Interviewer: A tyrosine sits on a helix in the site we're discussing, on cell wall / vacuolar inhibitor of fructosidase 1 from Hibiscus trionum.

The target's sequence is: MSLGQLPYESTCKQTPFYDLCVSMLGSDPRGSSATVSELGLIAARSVFATASGTLYQIATLLRSATDPNLKKALSGCVDSYNTITKTDIPAAIEALETNNPKKAVSSAADAANEAQRCEDGFGGKSPVSDNNKMVHDRAVILQSIASLLH

The starting 66-residue minibinder is: RTLAEILGVDDSLVLETLQPLAKVPGGKLSSKKKQKRFKKKFEKFLKEEEVDLVEFFVDFMEEPDD

Folding the sequences together gives this model.
């Protein structure tokens, strides 16, 4: 039991995305011995990495877009993902490091909302729906982990 | 603190950043050599006070895969 159990499996059961959480935290070599706070840091870095890649994809679509409405919606996504990468995730990490879980929770929640805001800006399914879901769900996992720290 | 200091740029971050880029049409995961080059350049870039992630990624992805 204890020899074969990983610390993040119990934590992931308390998130709405168990399989994604296990995959995300297990991909980092530190996850096998991490505290809940350290699992939050791993999750935050994963949100940053995934959001950064999504931002590149958005920029690629912007360069080829000719429809003004599509360009406007994609530009809104750039604003959202700059907020995630430059504000929300750095604030969440600093909050976890300074033992401020309420700030980490609100910062993660904002990151999830920004990914959803990008998706909602298209008036239907966006050309980056898979990316938005990847970032949104990871931010919700971060939010869930941070909530465990009180 | 810089973004580089906040995040800690390690192999895990690099791989997770680059994996979605391989999913674009005609894309593939960068070589191990290009991934190492990404790590060095990304860490240096994130030490800057103001970062333009879009510009960084556009410039990097235009580099040849070794």
């Amino acid at each position: 039991m204890s020899l074969g159990q990983l610390p993040y499996e119990s934590t992931c059961k308390q998130t709405p995305f168990y399989d994604l959480c296990v995959s995300m935290l297990g991909s980092d070599p530190r996850g096998s011995s991490a505290t809940v706070s350290e699992l939050g840091l791993i999750a935050a870095r994963s949100v940053f990495a995934t959001a950064s890649g999504t931002l590149y994809q958005i920029a690629t679509l912007l360069r080829s877009a000719t429809d003004p409405n599509l360009k406007k919606a994609l530009s809104g996504c750039v604003d959202s993902y700059n907020t995630i990468t430059k504000t929300d995730i750095p604030a969440a990490i600093e909050a976890l490091e300074t033992n401020n879980p309420k700030k980490a929770v609100s910062s993660a929640a904002d990151a999830a909302n920004e990914a959803q805001r990008c998706e909602d800006g298209f008036g239907g399914k966006s050309p980056v729906s898979d990316n938005n879901k990847m970032v949104h769900d990871r931010a919700v996992i971060l939010q869930s982990i941070a909530s465990l720290l009180h | 603190r810089t973004l580089a200091e906040i995040l800690g740029v390690d192999d895990s971050l690099v791989l997770e950043t680059l994996q979605p880029l391989a999913k674009v049409p005609g894309g593939k995961l960068s070589s191990k050599k290009k991934q190492k080059r990404f790590k060095k350049k990304f860490e240096k870039f994130l030490k800057e006070e103001e970062v333009d992630l879009v510009e960084f990624f556009v410039d990097f992805m235009e580099e040849p895969d070794d």

How do they meet?

Designer: That tyrosine, target Y56, touches binder L21, F57, V58 and M61. Binder L7 and F42 lie against target F48, while binder R1 and D10 form salt bridges. Every structure and change in binding here is a computer prediction, not an observation.

Interviewer: Each trial mutates the best binder so far, the incumbent. Take P20Q, in the binder's second helix, where proline has no steady target contact. Does it raise binding?

Designer: It does, by a large predicted margin, and becomes the incumbent. Q20 rests on target T50. Binder V24 and the backbone of G27 now engage target Y56, though some contacts elsewhere disappear. Glutamine offers more reach, and removing proline probably helps the helix too.

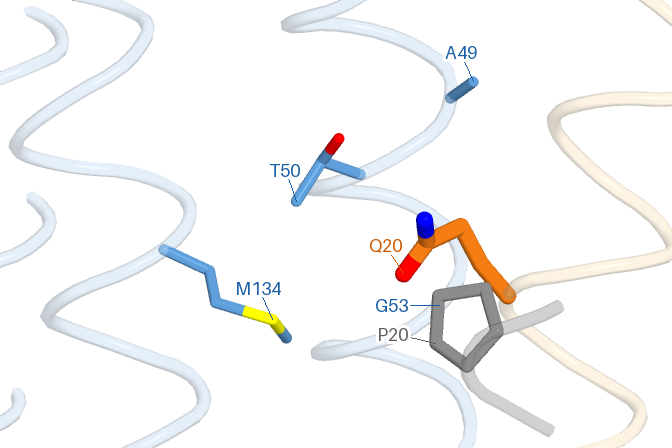
P20Q with target A49, T50, G53 and M134; close-ups show the old side chain gray, the new one orange and target residues blue. These views use one predicted model apiece and draw its polar contacts as dashes; the text counts only contacts that most of the models share.

Interviewer: L7, in the first helix, packs against target F48. Does L7K help, hurt or make no difference?

Designer: It hurts predicted binding badly. K7 leaves F48 and makes a backbone hydrogen bond to target E97. That seems poor compensation for taking a hydrophobic side chain off an aromatic ring.

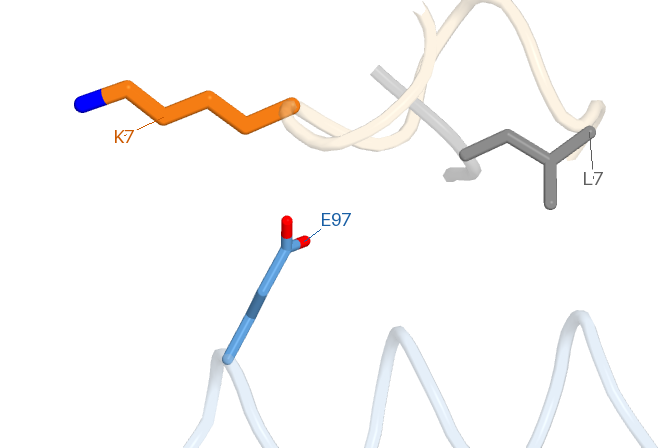
L7K with target E97.

Interviewer: Rank L7W, another replacement for the leucine on target F48, against the incumbent.

Designer: The incumbent is predicted to bind far more strongly. W7 touches target A44, R45, F48, I89 and I93, but binder I6 loses target E94. The large ring may crowd the site, so touching more need not mean fitting better.

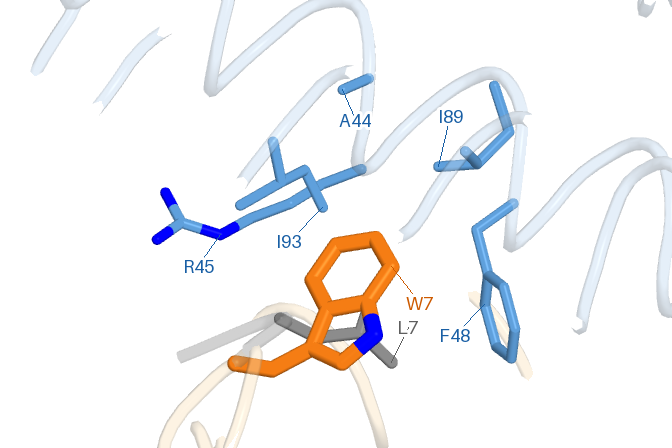
L7W with target A44, R45, F48, I89 and I93.

Interviewer: L21, in the second helix, leans on target Y56. Would L21M mature affinity?

Designer: No, predicted affinity stays flat, so leucine stays. M21 also leans on Y56, although binder G27 loses its hydrogen bond there. A flexible hydrophobic side chain of similar size apparently does the same job.

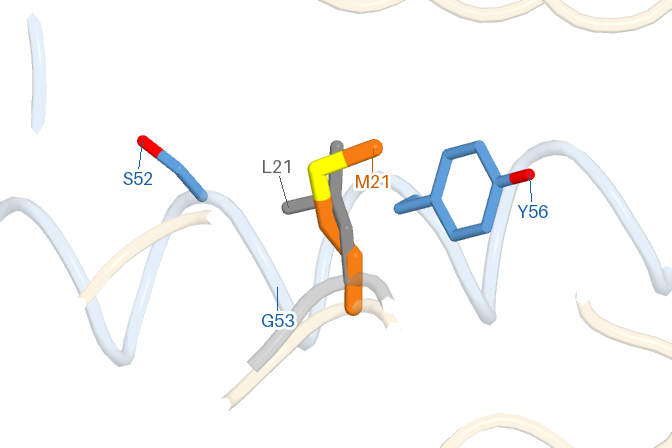
L21M with target S52, G53 and Y56.

Interviewer: Does L7A, shortening the side chain that meets target F48, make the binder stickier?

Designer: No, it comes out less sticky in the model. A7 only grazes target R45 and I93. Alanine is presumably too short to fill leucine's space, though it costs less than lysine or tryptophan.

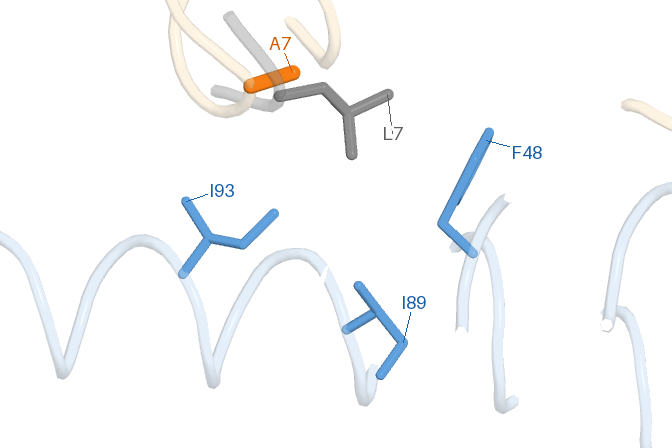
L7A with target F48, I89 and I93.

Interviewer: G26, in a binder loop, just brushes target T60. How does G26H alter the interaction?

Designer: The computed interaction is essentially unaltered, and glycine stays. H26 finds no lasting partner. Contacts elsewhere come and go, but the new ring seems to add nothing.

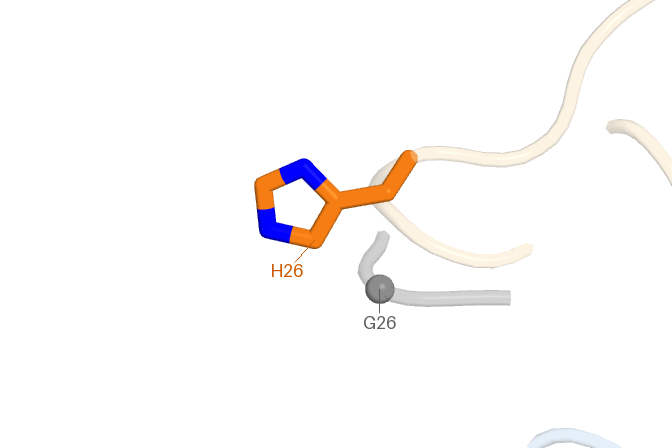
Close-up of G26H, with no target residue near enough to draw.

Interviewer: R1, at the binder's tip, forms a salt bridge with target E97. Say whether R1A raises binding.

Designer: It doesn't; predicted binding is flat, and arginine stays. A1 has only a glancing contact with target E94. A charge pair at a chain end is probably exposed to water and worth little.

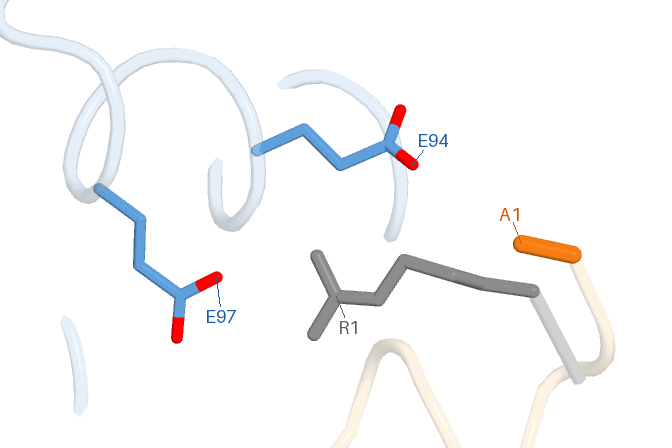
R1A with target E94 and E97.

Interviewer: G8, in the loop after the first helix, hardly meets target R45. How do you rate G8W?

Designer: Neutral in the prediction, so it isn't kept. Yet W8 packs against target L41, hydrogen-bonds to E97 and makes a backbone hydrogen bond to R45. The contacts don't explain why nothing improves.

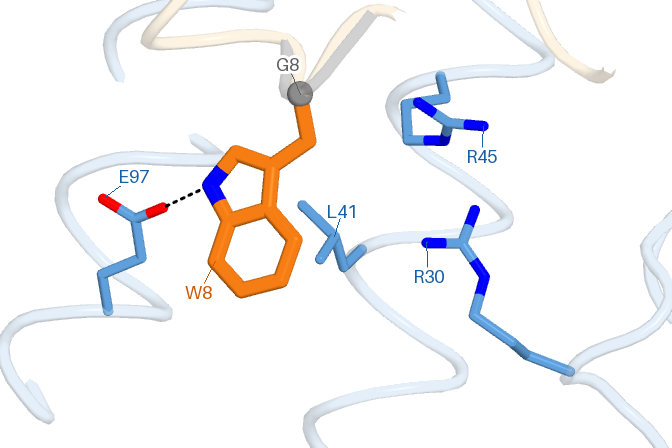
G8W with target R30, L41, R45 and E97.

Interviewer: F57, in the fourth helix, lies against target S52, L55 and Y56. Which binds more strongly, F57D or the incumbent?

Designer: The incumbent, by a wide predicted margin. The variant can't be placed on the target with confidence, so I can't describe new contacts. Aspartate likely gives up the ring's packing and brings charge to an uncharged patch.

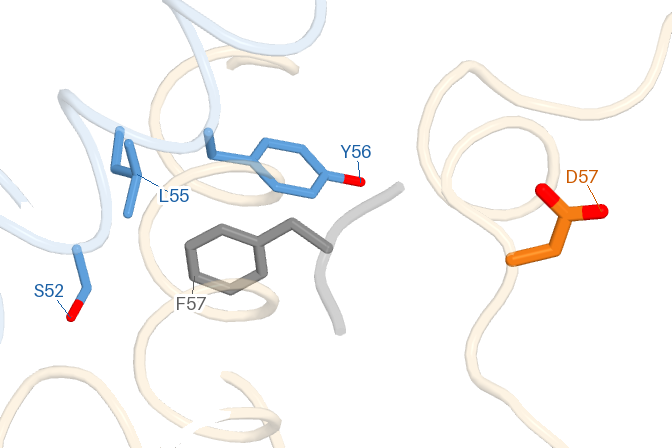
F57D with target S52, L55 and Y56.

Interviewer: Back to the leucine against target Y56. Is L21N an affinity-maturing change?

Designer: No, it erodes predicted affinity. N21 still touches Y56. Since methionine is tolerated and asparagine is costly, I infer that this contact needs hydrophobic surface.

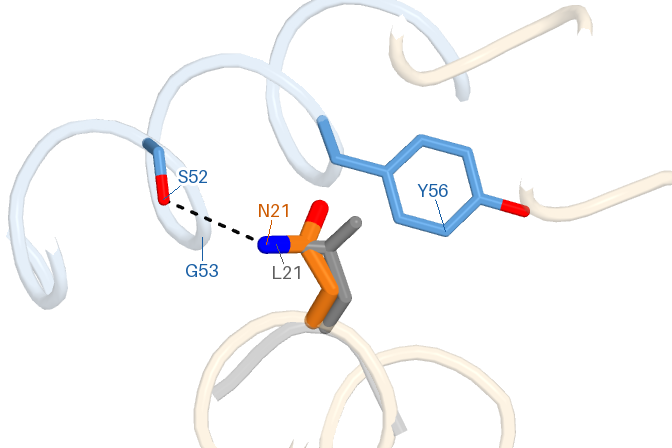
L21N with target S52, G53 and Y56.

Interviewer: D10, in a binder loop, has a salt bridge to target R30. Does D10Y make the binder stickier?

Designer: No, less sticky, according to the model. Y10 lies against target R30 and R45 but has no negative charge to offer them. These arginines seem to prefer an acidic partner.

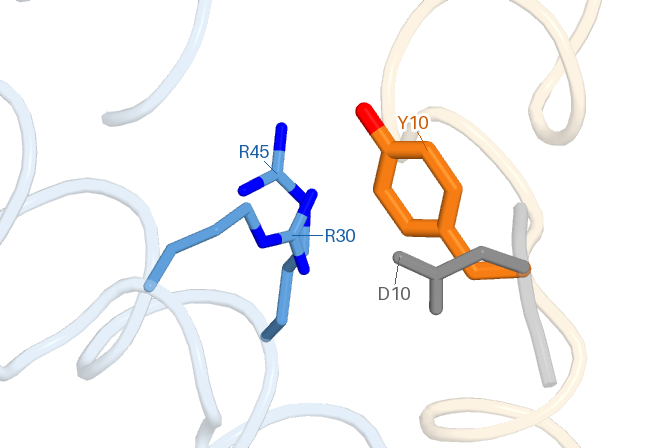
D10Y with target R30 and R45.

Interviewer: Q20 rests on target T50. What does Q20V do to the interaction?

Designer: It diminishes the predicted interaction. V20 touches target G53 instead of T50. Valine is shorter, and its branching suits helices poorly. As with proline, either reach or helix stability could explain glutamine's advantage.

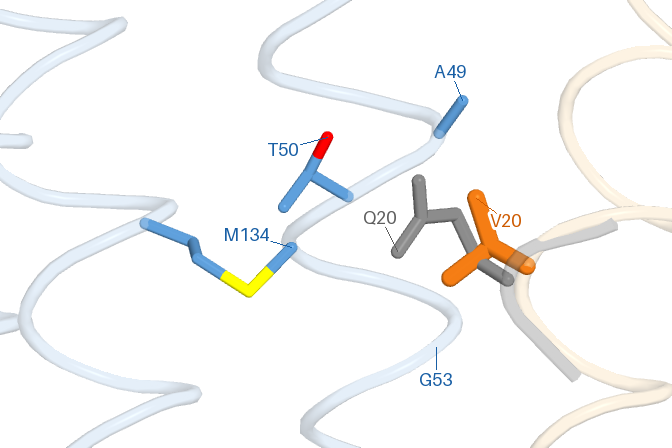
Q20V with target A49, T50, G53 and M134.

Interviewer: L13, in the second helix, packs against target R45. Does L13R raise binding?

Designer: It doesn't; it lowers predicted binding sharply. R13 still touches R45, but puts positive charge near both it and target R30, and binder D10 loses its salt bridge. Repulsion is the likely cause. Leucine can lie along an arginine without that penalty.

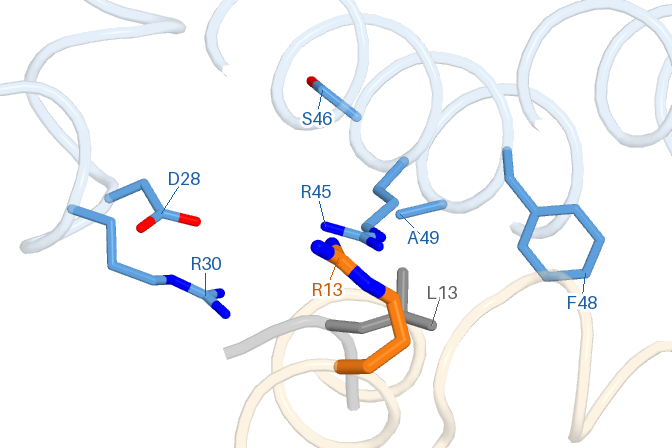
L13R with target D28, R30, R45, S46, F48 and A49.

Interviewer: E16, on the same helix, hydrogen-bonds to target S46 and packs against S46 and A49. Is E16M helpful, harmful or neutral?

Designer: Neutral, as modelled, and glutamate stays. M16 keeps the packing without the hydrogen bond, suggesting that the bond contributes little.

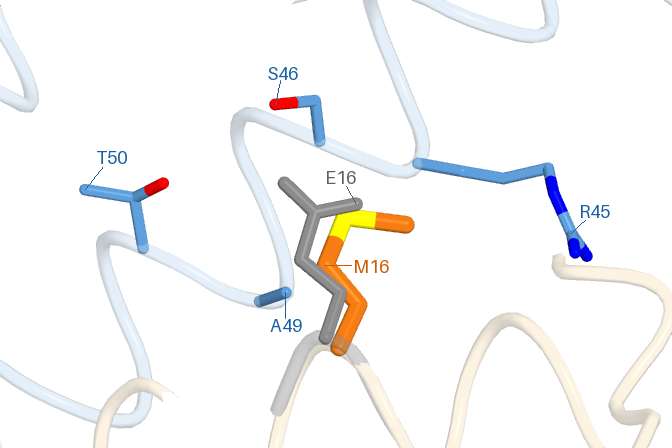
E16M with target R45, S46, A49 and T50.

Interviewer: Rank L7P against the incumbent, with its leucine on target F48.

Designer: The incumbent is expected to bind more strongly. P7 sits against target E97, and although binder L13 picks up F48, that apparently doesn't replace L7. Proline may also disturb the first helix.

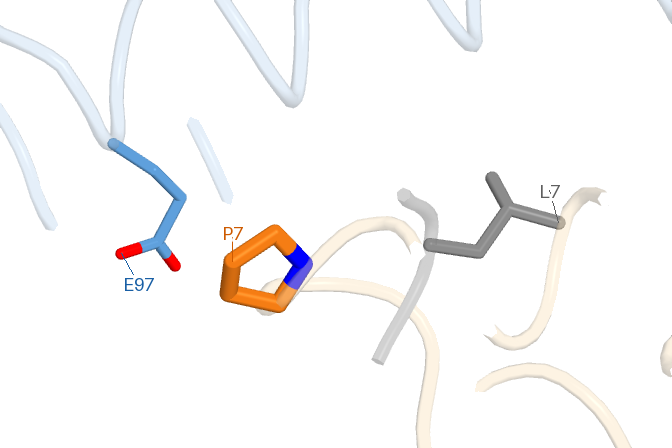
L7P with target E97.

Interviewer: V58, in the fourth helix, now only skims target A59. Would V58A mature affinity?

Designer: Yes, predicted affinity improves, and this variant becomes the incumbent, keeping Q20. A58 itself only brushes target Y56 and R63. Elsewhere, binder R1 gains a salt bridge to target E94, Q20 packs against target A49, and binder V51 regains a backbone hydrogen bond to target K86. Some of these also appear in variants that do no better, so they aren't a full explanation. Perhaps the smaller, helix-friendly alanine lets the helix settle better.

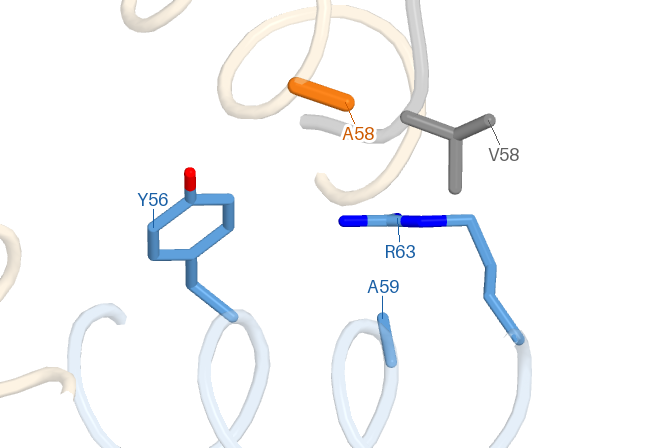
V58A with target Y56, A59 and R63.

Interviewer: E16 still has its hydrogen bond to target S46 and its packing on S46 and A49. Does E16S make the binder stickier?

Designer: No, it's predicted to be about equally sticky, so glutamate remains. S16 merely grazes A49. With both methionine and serine tolerated, neither charge nor length seems important here.

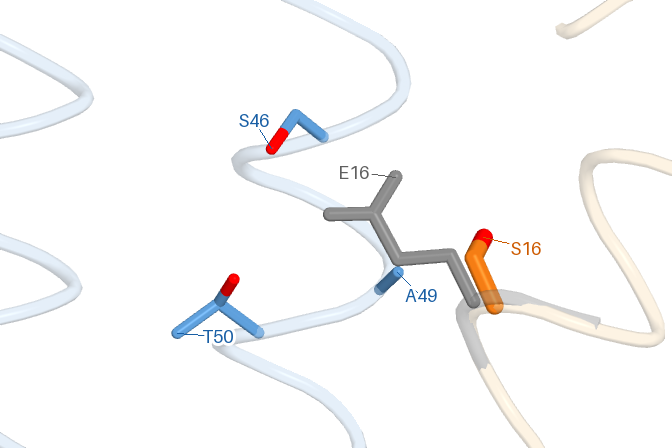
E16S with target S46, A49 and T50.

Interviewer: In this incumbent, F57 packs against target S52 and Y56. How does F57R alter the interaction?

Designer: The modelled interaction is greatly diminished. R57 touches Y56 and hydrogen-bonds to it, but no longer covers S52. Binder V51 loses its hydrogen bond to target K86, and binder L53 leaves target T85. With either charge faring badly, the position probably needs phenylalanine's broad nonpolar face.

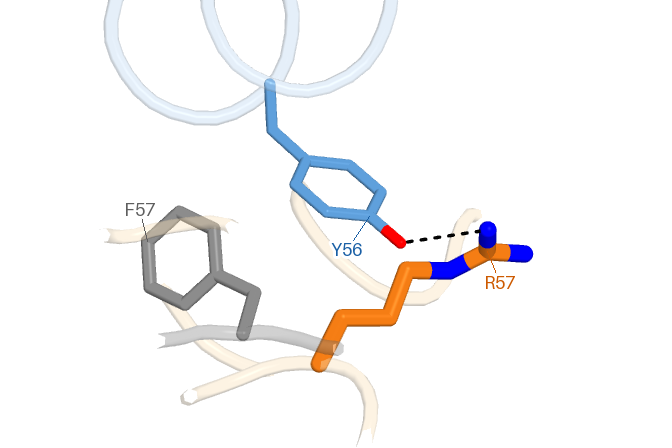
F57R with target Y56.

Interviewer: L7 still meets target F48. Say whether L7N raises binding.

Designer: It doesn't; predicted binding falls steeply. N7 touches target F48 and I93, while binder L13 loses target R45 and binder K23 comes near the like-charged target R138. Asparagine is roughly leucine's size, so its polarity against hydrophobic residues is the likely problem.

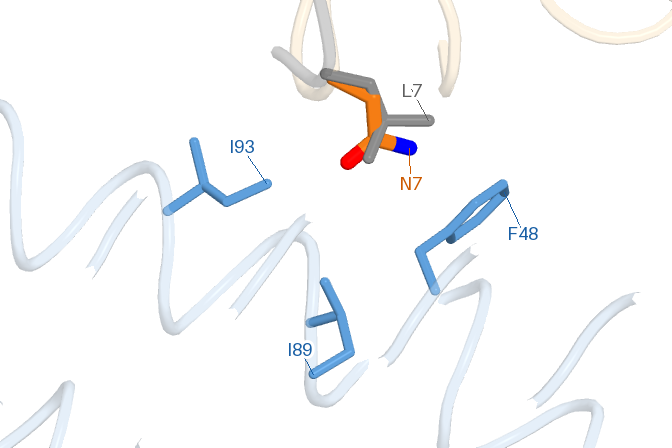
L7N with target F48, I89 and I93.

Interviewer: Which design comes out best overall?

Designer: P20Q/V58A. It is predicted to bind far better than the starting design, and its interface is modelled with confidence.

Its sequence is: RTLAEILGVDDSLVLETLQQLAKVPGGKLSSKKKQKRFKKKFEKFLKEEEVDLVEFFADFMEEPDD

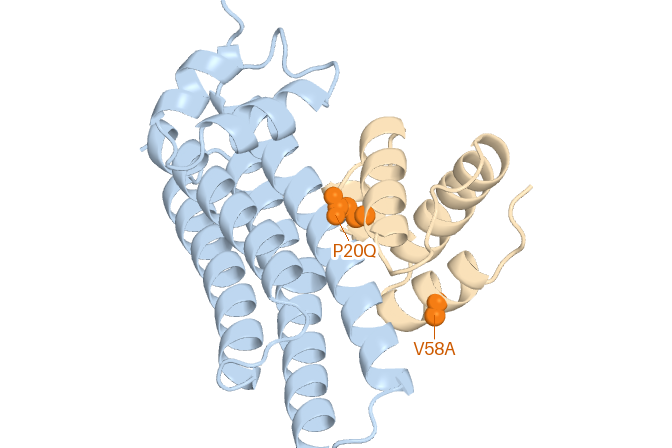
The final complex, with the target pale blue, the binder pale orange and the P20Q/V58A side chains as orange spheres.

Interviewer: So what does this target want from a binder?

Designer: The predictions favor well-fitted hydrophobic packing on target F48 and Y56. Against F48, they favor leucine at binder position 7, over every smaller, larger, polar or charged replacement tried. Against Y56, they favor phenylalanine at 57 and leucine or methionine at 21. Near target R30 and R45, leucine at 13 and aspartate at 10 do best among the residues tried.

Along the helices, they favor glutamine at binder position 20, reaching target A49 and T50, and a small alanine at 58. Positions 1, 8, 16 and 26 tolerate the changes tried. Binder L3 and I6 on target P90, and L53 and V54 on target L55, also form part of the interface, but their importance is untested.

The predictions argue against charged or polar side chains in those hydrophobic contacts, positive charge beside the target's arginines, and proline or valine at 20. They also caution against adding bulk simply to touch more of the target.